# Editing a minibinder against a Streptomyces NADPH-dependent FMN reductase

Target, the reductase (possibly one domain of it): MARPLVVAMGGSLRTPSTSLTALCVAVEGAADAGADTRVIDLKRLDLPFYTSEHGVPASARRLADAVQAADALLWSSPTYHGSVSGAFKNAVDWLALLADHDPPYLSNKPVGMLTTAGGVQGLQAINAMEFIVRSLRGWAVPLVLAVPRSSRVFDGDGRLTDQAVAGQLRGLGAEVTRAALQFRAEGTCDYAQERPSGAVRD

Starting binder: GLSEELVEEVEEVIEEMEKDALDPAVVRKIIQVLDMMDAQVAQAVLNGEDPSEYRKQNKELVDRMNDALDEYLRENSGGGDDDDDN

Computed backbone of the complex, before any changes:
């Protein structure tokens, strides 16, 4: 079986970005669980504000293509004012480009979610992410992680030094990878098209 | 300040967090009490009250919830080893 592709999206517009650092640790967990992985750093992607009026920027096309190709997603945002960042929400707005795909949006894609810089209040941002996932026809995995904002977790250079938090982040990556494999197996079992002689749906 | 009922509810949530802060049902309760604390501050402002006492109480309760989350994550690392670097 081909390895599932886990596409990660996140990071703040700062350097260093603890939300990007945490995302990369979750991606390590996905890779360790057998996924191919791809990280979309929102700062480097440099998306313009979403609009339907001026054609599709190259950066937005790259985002949409990566998400379309993904078997599962990992989302990371800093916590701003009890919610996701503006940069994160803007990236999600560009997923409107997937509306006319077959299947559309995030259909058949599990999504793992984490937040940084908010402690338990980051769970309010997770709640916003979960609503977005469902509105885009995706599947939120049950494990979510609001990373504590303490010097024990991140050092002064923004590196993640807390091994317990790192373990939970890797666990999130592993969970989305296992969910991707489960969705792949279901996708090969066509309830409406069991054909004589073992034919497979095209 | 915050209602006695809300404070008791937050304390019950903290006890549940100590058992499993990552349980999806517990996560939902954390979100609910955070929203209720925000709502009581908003109501105080609409009533013409000074919100500062409510905000102070909120900070104390949120700090306790953060301590519970941090303790749970420390005890339940997912990687499950005796890393002396902590």
């Amino acid at each position: 079986m081909a390895r599932p592709l886990v596409v990660a999206m996140g990071g703040s517009l700062r350097t260093p970005s603890t939300s990007l650092t945490a995302l990369c640790v979750a991606v390590e967990g996905a890779a360790d669980a057998g996924a191919d992985t791809r990280v979309i750093d929102l700062k480097r992607l440099d998306l313009p504000f979403y609009t339907s009026e001026h054609g599709v920027p190259a950066s937005a096309r790259r985002l949409a293509d990566a998400v379309q190709a993904a078997d599962a997603l990992l989302w990371s945002s800093p916590t701003y004012h009890g919610s996701v960042s503006g940069a994160f929400k803007n990236a999600v707005d560009w997923l409107a480009l997937l509306a006319d795909h077959d299947p559309p949006y995030l259909s058949n894609k599990p999504v793992g979610m984490l937040t940084t810089a908010g402690g338990v209040q980051g769970l309010q941002a997770i709640n916003a992410m979960e609503f977005i996932v469902r509105s885009l026809r995706g599947w939120a995995v049950p494990l979510v992680l609001a990373v504590p904002r303490s010097s024990r977790v991140f050092d002064g250079d923004g590196r993640l030094t807390d091994q317990a938090v790192a373990g939970q982040l890797r666990g999130l990556g592993a969970e989305v990878t296992r969910a991707a494999l489960q969705f792949r197996a279901e996708g090969t079992c066509d309830y409406a098209q069991e054909r004589p002689s073992g034919a497979v749906r095209d | 300040g915050l209602s006695e009922e809300l404070v008791e509810e937050v304390e019950e949530v903290i006890e549940e967090m100590e058992k499993d802060a990552l349980d999806p049902a517990v996560v939902r309760k954390i979100i609910q009490v955070l929203d209720m604390m925000d709502a009581q501050v908003a109501q105080a402002v609409l009533n013409g009250e000074d919100p500062s006492e409510y905000r102070k109480q909120n900070k104390e309760l949120v700090d306790r919830m953060n301590d519970a989350l941090d303790e749970y994550l420390r005890e339940n690392s997912g990687g499950g080893d005796d890393d002396d670097d902590n």

All structures and effects of edits described here are computed predictions, not measurements.

## L73->G

If L73->G were made, binding would probably be far weaker than for the starting binder, our first reference. In the binder's third helix, L73 rests against target P148 and Q168. With glycine, no reliable bound structure emerges. Glycine removes the nonpolar side chain and tends to loosen helices, and either effect could matter.

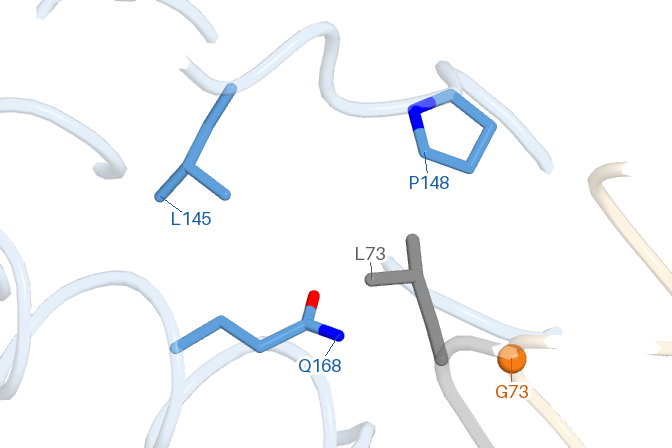
L73->G near target L145, P148 and Q168, with the old side chain in gray, the new one in orange and target residues in blue. In every panel, a dashed line is a polar contact in that particular model; the text goes by what most predictions agree on, which may be fewer bonds.

## D35->R

Predicted affinity for the D35->R variant drops steeply. D35, in the binder's second helix, hydrogen-bonds to target Q124, and the variant's placement is uncertain. A long, positive arginine plausibly fits poorly where a short carboxylate meets the glutamine's amide.

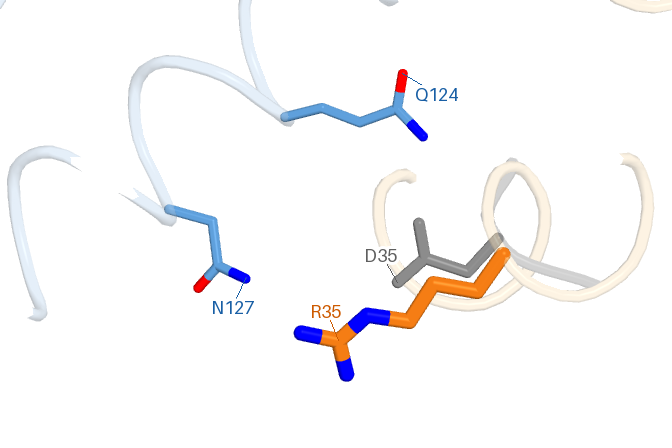
D35->R, laid onto the reference pose, near target Q124 and N127.

## D38->N/L73->A/N86->T

For D38->N/L73->A/N86->T, the computed verdict is strongly detrimental. Binder D38 also hydrogen-bonds to target Q124, while the terminal N86 has no lasting contact. The variant finds no dependable binding position. Alanine suits helices but shortens the side chain facing target P148, so lost packing is a candidate cause, though the edits cannot be separated.

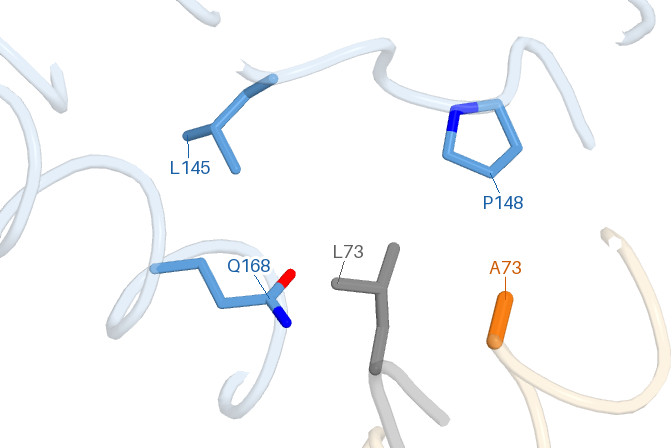
L73->A near target L145, P148 and Q168.

## L34->F

As a partner for the target, the L34->F variant is predicted to be inferior to the reference. L34, in the binder's second helix, nestles against target V120, Q121 and Q124. Phenylalanine leaves the arrangement of the complex in doubt. It is still nonpolar, so its larger, rigid shape is the likelier problem.

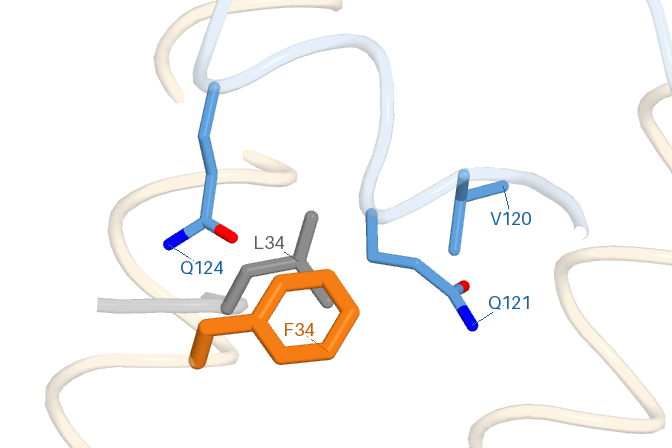
L34->F near target V120, Q121 and Q124.

## L34->N/M65->I/N66->Q

With L34->N/M65->I/N66->Q, the binder is expected to hold the target far more loosely. All three original residues touch target V120, and N66 also hydrogen-bonds to its backbone. No convincing complex is found. Adding polarity, branching and length around one valine may spoil the fit, but no single edit can be blamed.

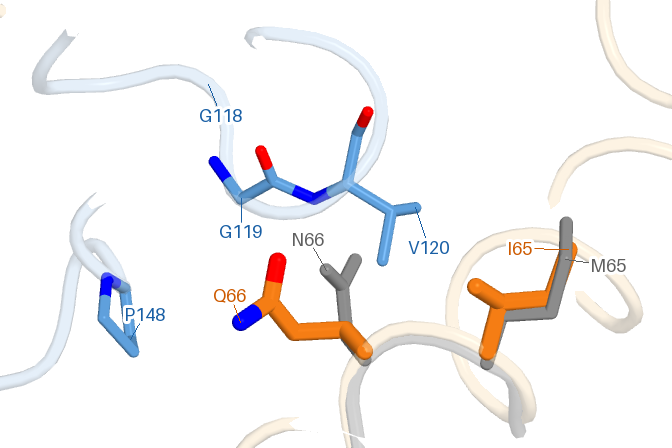
N66->Q and M65->I, laid onto the reference pose, near target G118, G119, V120 and P148.

## L34->K

The L34->K variant's predicted engagement with the target fades sharply. Its position is unresolved, whereas leucine sits against target V120, Q121 and Q124. Lysine brings a charge to a patch with no acidic partner among these residues, and stripping water from that charge is probably costly.

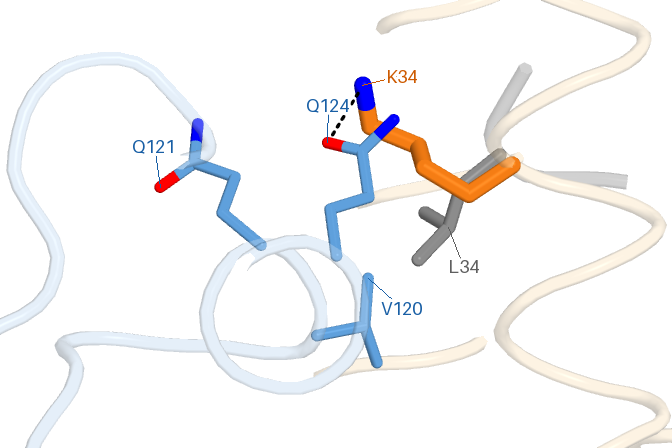
L34->K near target V120, Q121 and Q124.

## D38->F

Making D38->F would probably compromise binding severely. Phenylalanine cannot reproduce the hydrogen bond from this second-helix aspartate to target Q124, and the variant cannot be placed reliably. This edge of the interface seems to prefer a small polar group to an aromatic ring.

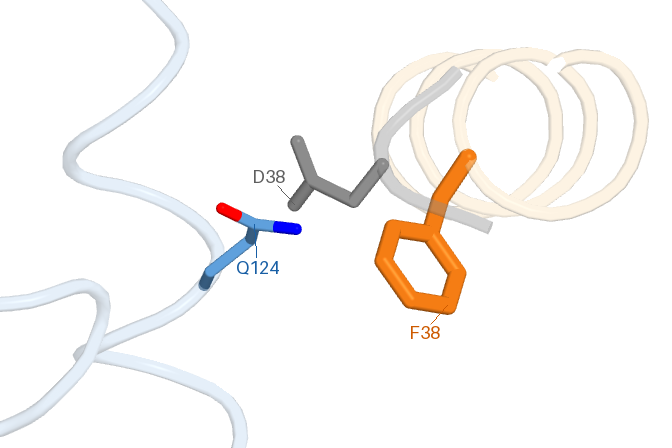
D38->F near target Q124.

## I30->Y/D35->E/R74->K

Predicted affinity falls a long way with I30->Y/D35->E/R74->K. In the reference, I30 leans on target L123, D35 bonds to target Q124, and R74 lies near the similarly charged target R152. The variant has no trustworthy bound structure. Both charges are preserved, so extra bulk at 30 or extra reach at 35 may be responsible, though neither is isolated.

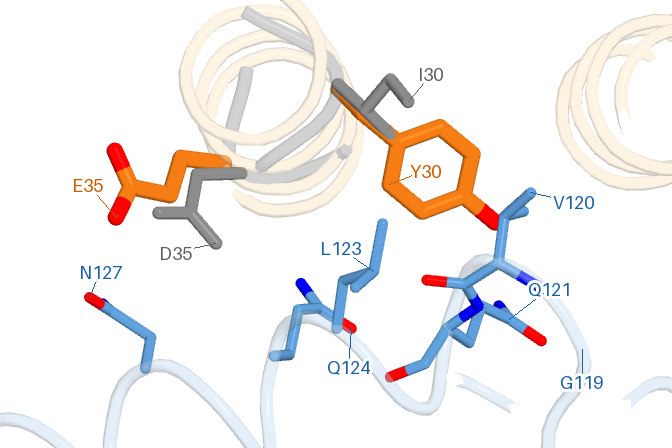
I30->Y and D35->E, laid onto the reference pose, near target G119, V120, Q121, L123, Q124 and N127.

## V27->Y

The computed verdict on V27->Y is detrimental. In the binder's second helix, valine and tyrosine both contact target L123 and V144, so the contacts alone do not explain the decline. A compact aliphatic side chain may simply fit this nonpolar patch better.

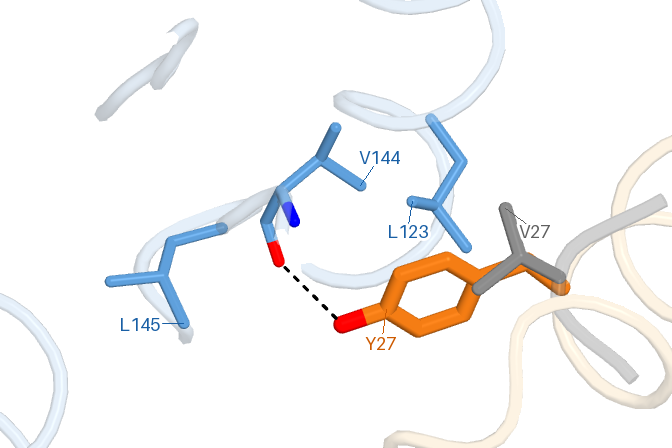
V27->Y near target L123, V144 and L145.

## N66->D

In predicted binding, N66->D makes the binder superior to the reference. This third-helix residue keeps its hydrogen bond to the backbone of target V120, gives up packing against that valine, and gains a salt bridge to target R149. Aspartate adds a complementary charge with almost no change in size, which apparently outweighs binder D70 now lying near the negative target D162. The N66->D design becomes the reference.

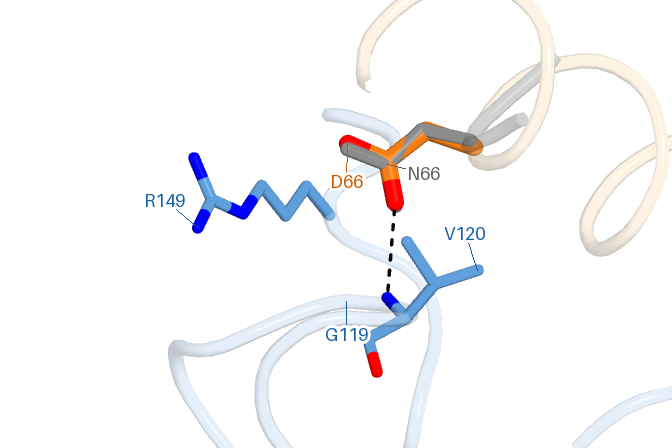
N66->D near target G119, V120 and R149.

## I31->R/D66->Q/G78->K

With I31->R/D66->Q/G78->K, the modelled grip on the target is much looser. I31, in the binder's second helix, lies against target L123 and N127, while G78 is in a loop without persistent contacts. No bound arrangement is well supported. Arginine puts charge into a packing position, and glutamine removes the charge that pairs with target R149. Either could hurt.

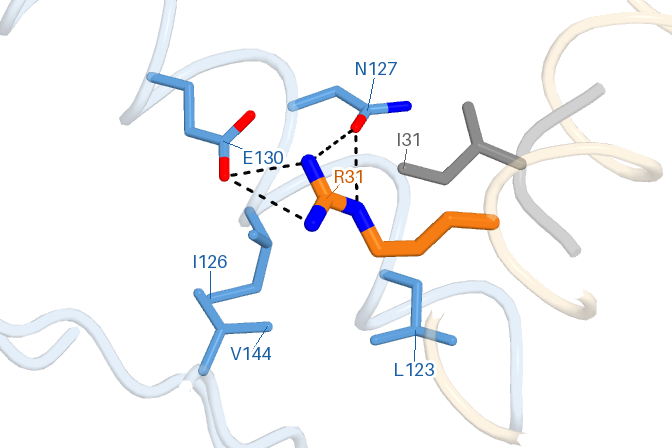
I31->R near target L123, I126, N127, E130 and V144.

## L69->Q

The L69->Q variant's engagement with the target likely remains about steady. In the binder's third helix, glutamine retains leucine's packing against target V120 and P148 and adds a hydrogen bond to the backbone of target A146. Elsewhere, binder D35 loses its bond to target Q124. Gains and losses may cancel, and the reference keeps L69.

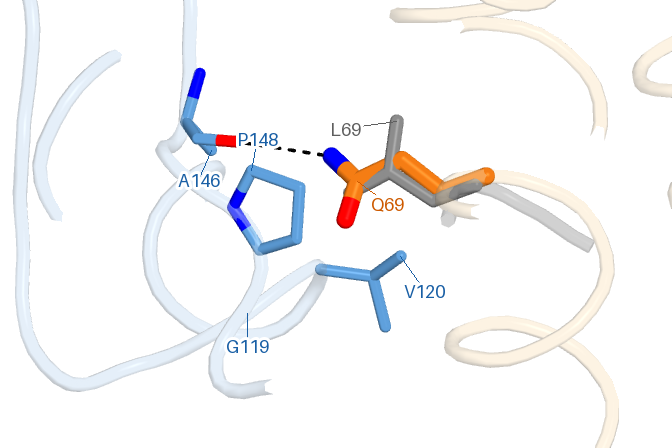
L69->Q near target G119, V120, A146 and P148.

## L34->I

If L34->I were made, binding would probably weaken. In the current reference, L34 touches target Q121 and Q124, and isoleucine reaches target V120 as well. The added contact does not explain the loss. Since even leucine's isomer falls short, the position appears sensitive to shape, including where the side chain branches.

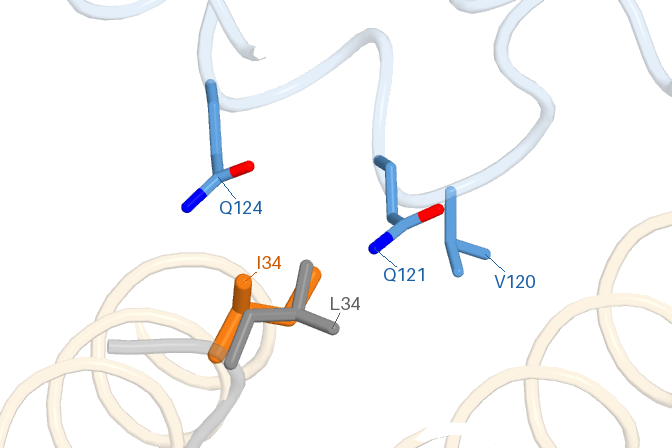
L34->I near target V120, Q121 and Q124.

## N76->S

Predicted affinity for the N76->S variant stays roughly the same. At the end of the binder's third helix, N76 uses its backbone to hydrogen-bond to target Q168, and serine also bonds to that residue. The asparagine side chain therefore seems dispensable, but with no clear gain the reference is unchanged.

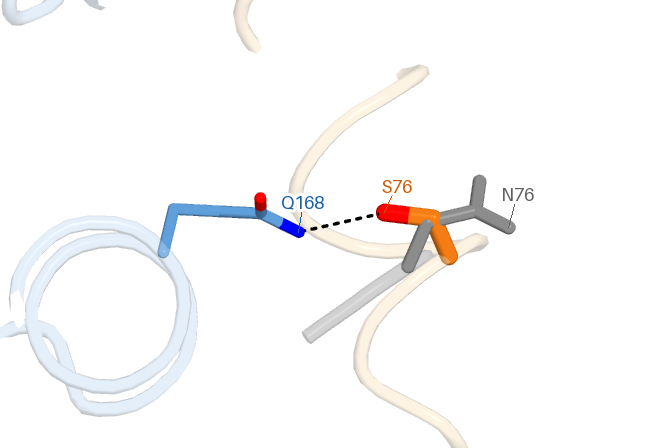
N76->S near target Q168.

## L73->Q

For L73->Q, the computed verdict is heavily detrimental. L73 in the reference contacts target L145, P148 and Q168, while the variant settles into no credible complex. Glutamine has comparable size and suits helices, so this result points to a need for nonpolar packing here.

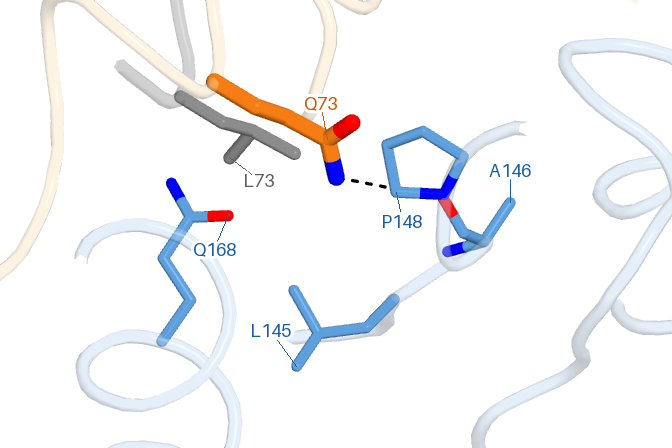
L73->Q near target L145, A146, P148 and Q168.

## N58->K/D70->E/G79->H

In terms of binding, N58->K/D70->E/G79->H is predicted to surpass the reference. Like D70, the longer E70 forms a salt bridge with target R152 and stays near target D162, but it also packs against target P148 and hydrogen-bonds to target S150. Binder D63 gains a salt bridge to target R149.

K58, in the third helix, only grazes target Q121, and H79, beyond that helix, makes no lasting contact. The contacts suggest a role for E70, although this design cannot apportion credit. All three edits enter the reference.

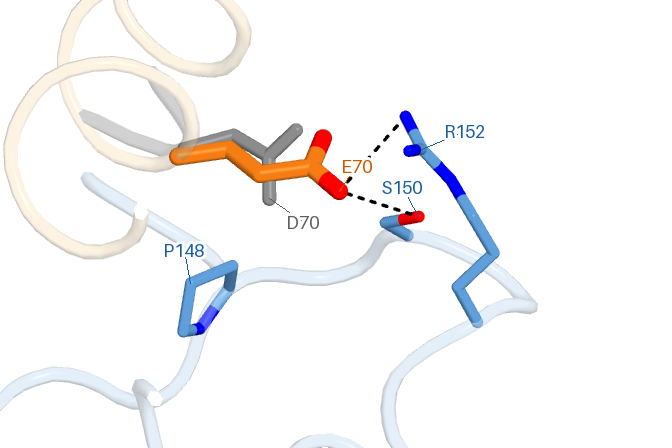
D70->E near target P148, S150 and R152.

## E70->D

With E70->D, the binder is expected to hold the target more loosely. Aspartate loses the contacts with target P148, S150 and R152 while remaining near the negative target D162. The bridge from binder D63 to target R149 also disappears. Because K58 and H79 remain, this reversal isolates a contribution from glutamate, probably through its extra reach. E70 stays.

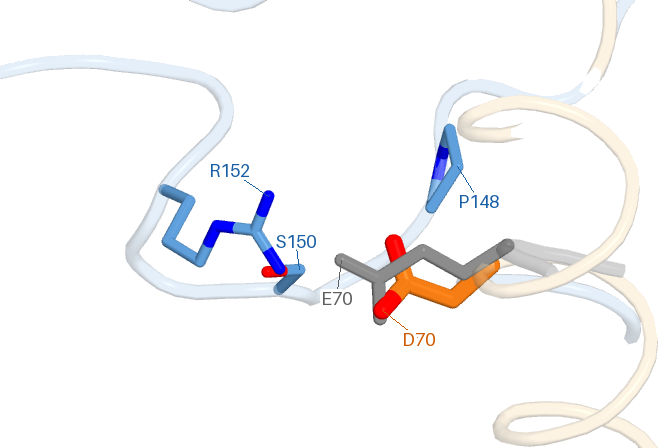
E70->D near target P148, S150 and R152.

## V27->I/I31->A/L73->F

The V27->I/I31->A/L73->F variant's predicted engagement fades greatly. I27 keeps valine's contacts with target L123 and V144, but A31 only brushes target L123, Q124 and N127. F73 retains target P148 and Q168 and trades L145 for V165. Binder L22 picks up target L145, and E70 loses its bond to target S150. Thinner packing at 31 and a bulky ring at 73 are both plausible causes.

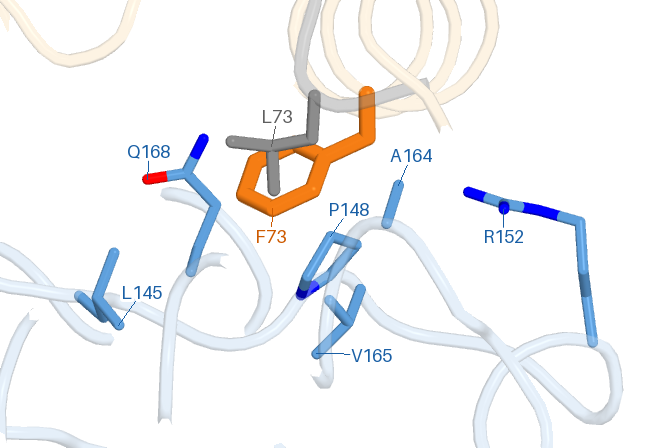
L73->F near target L145, P148, R152, A164, V165 and Q168.

## The resulting binder

The best design carries N58->K/N66->D/D70->E/G79->H. It is predicted to bind far better than the starting binder, with a confidently modelled interface.

Its sequence: GLSEELVEEVEEVIEEMEKDALDPAVVRKIIQVLDMMDAQVAQAVLNGEDPSEYRKQKKELVDRMDDALEEYLRENSGHGDDDDDN

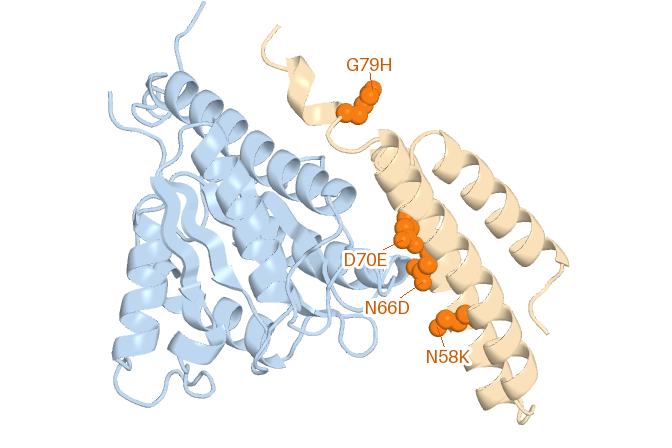
The final complex, with the target in pale blue, the binder in pale orange and side chains that differ from the start as orange spheres.

## What this target wants

The predictions favor well-fitted aliphatic side chains along the binder's second helix: V27, I30 and I31 around target L123, and L34 against target Q121 and Q124. They disfavor a ring at 27, and a ring, a positive charge or altered branching at 34. Evidence at 30 and 31 comes only from combined edits. The short acids D35 and D38 suit target Q124, whereas arginine at 35 and phenylalanine at 38 fare badly.

On the third helix, the predictions favor leucine at 73 against target L145, P148 and Q168, and argue against glycine or glutamine there. Binder M65 and L69 cover target V120, with glutamine tolerated at 69, as serine is at 76.

The clearest predicted gains come from acids facing the target's arginine-bearing loop. Aspartate at 66 pairs with target R149 while keeping its bond to the target V120 backbone, and glutamate at 70 reaches target S150 and R152. The modelled preference is to preserve the nonpolar fit and add negative charge on side chains of the length needed to meet those arginines.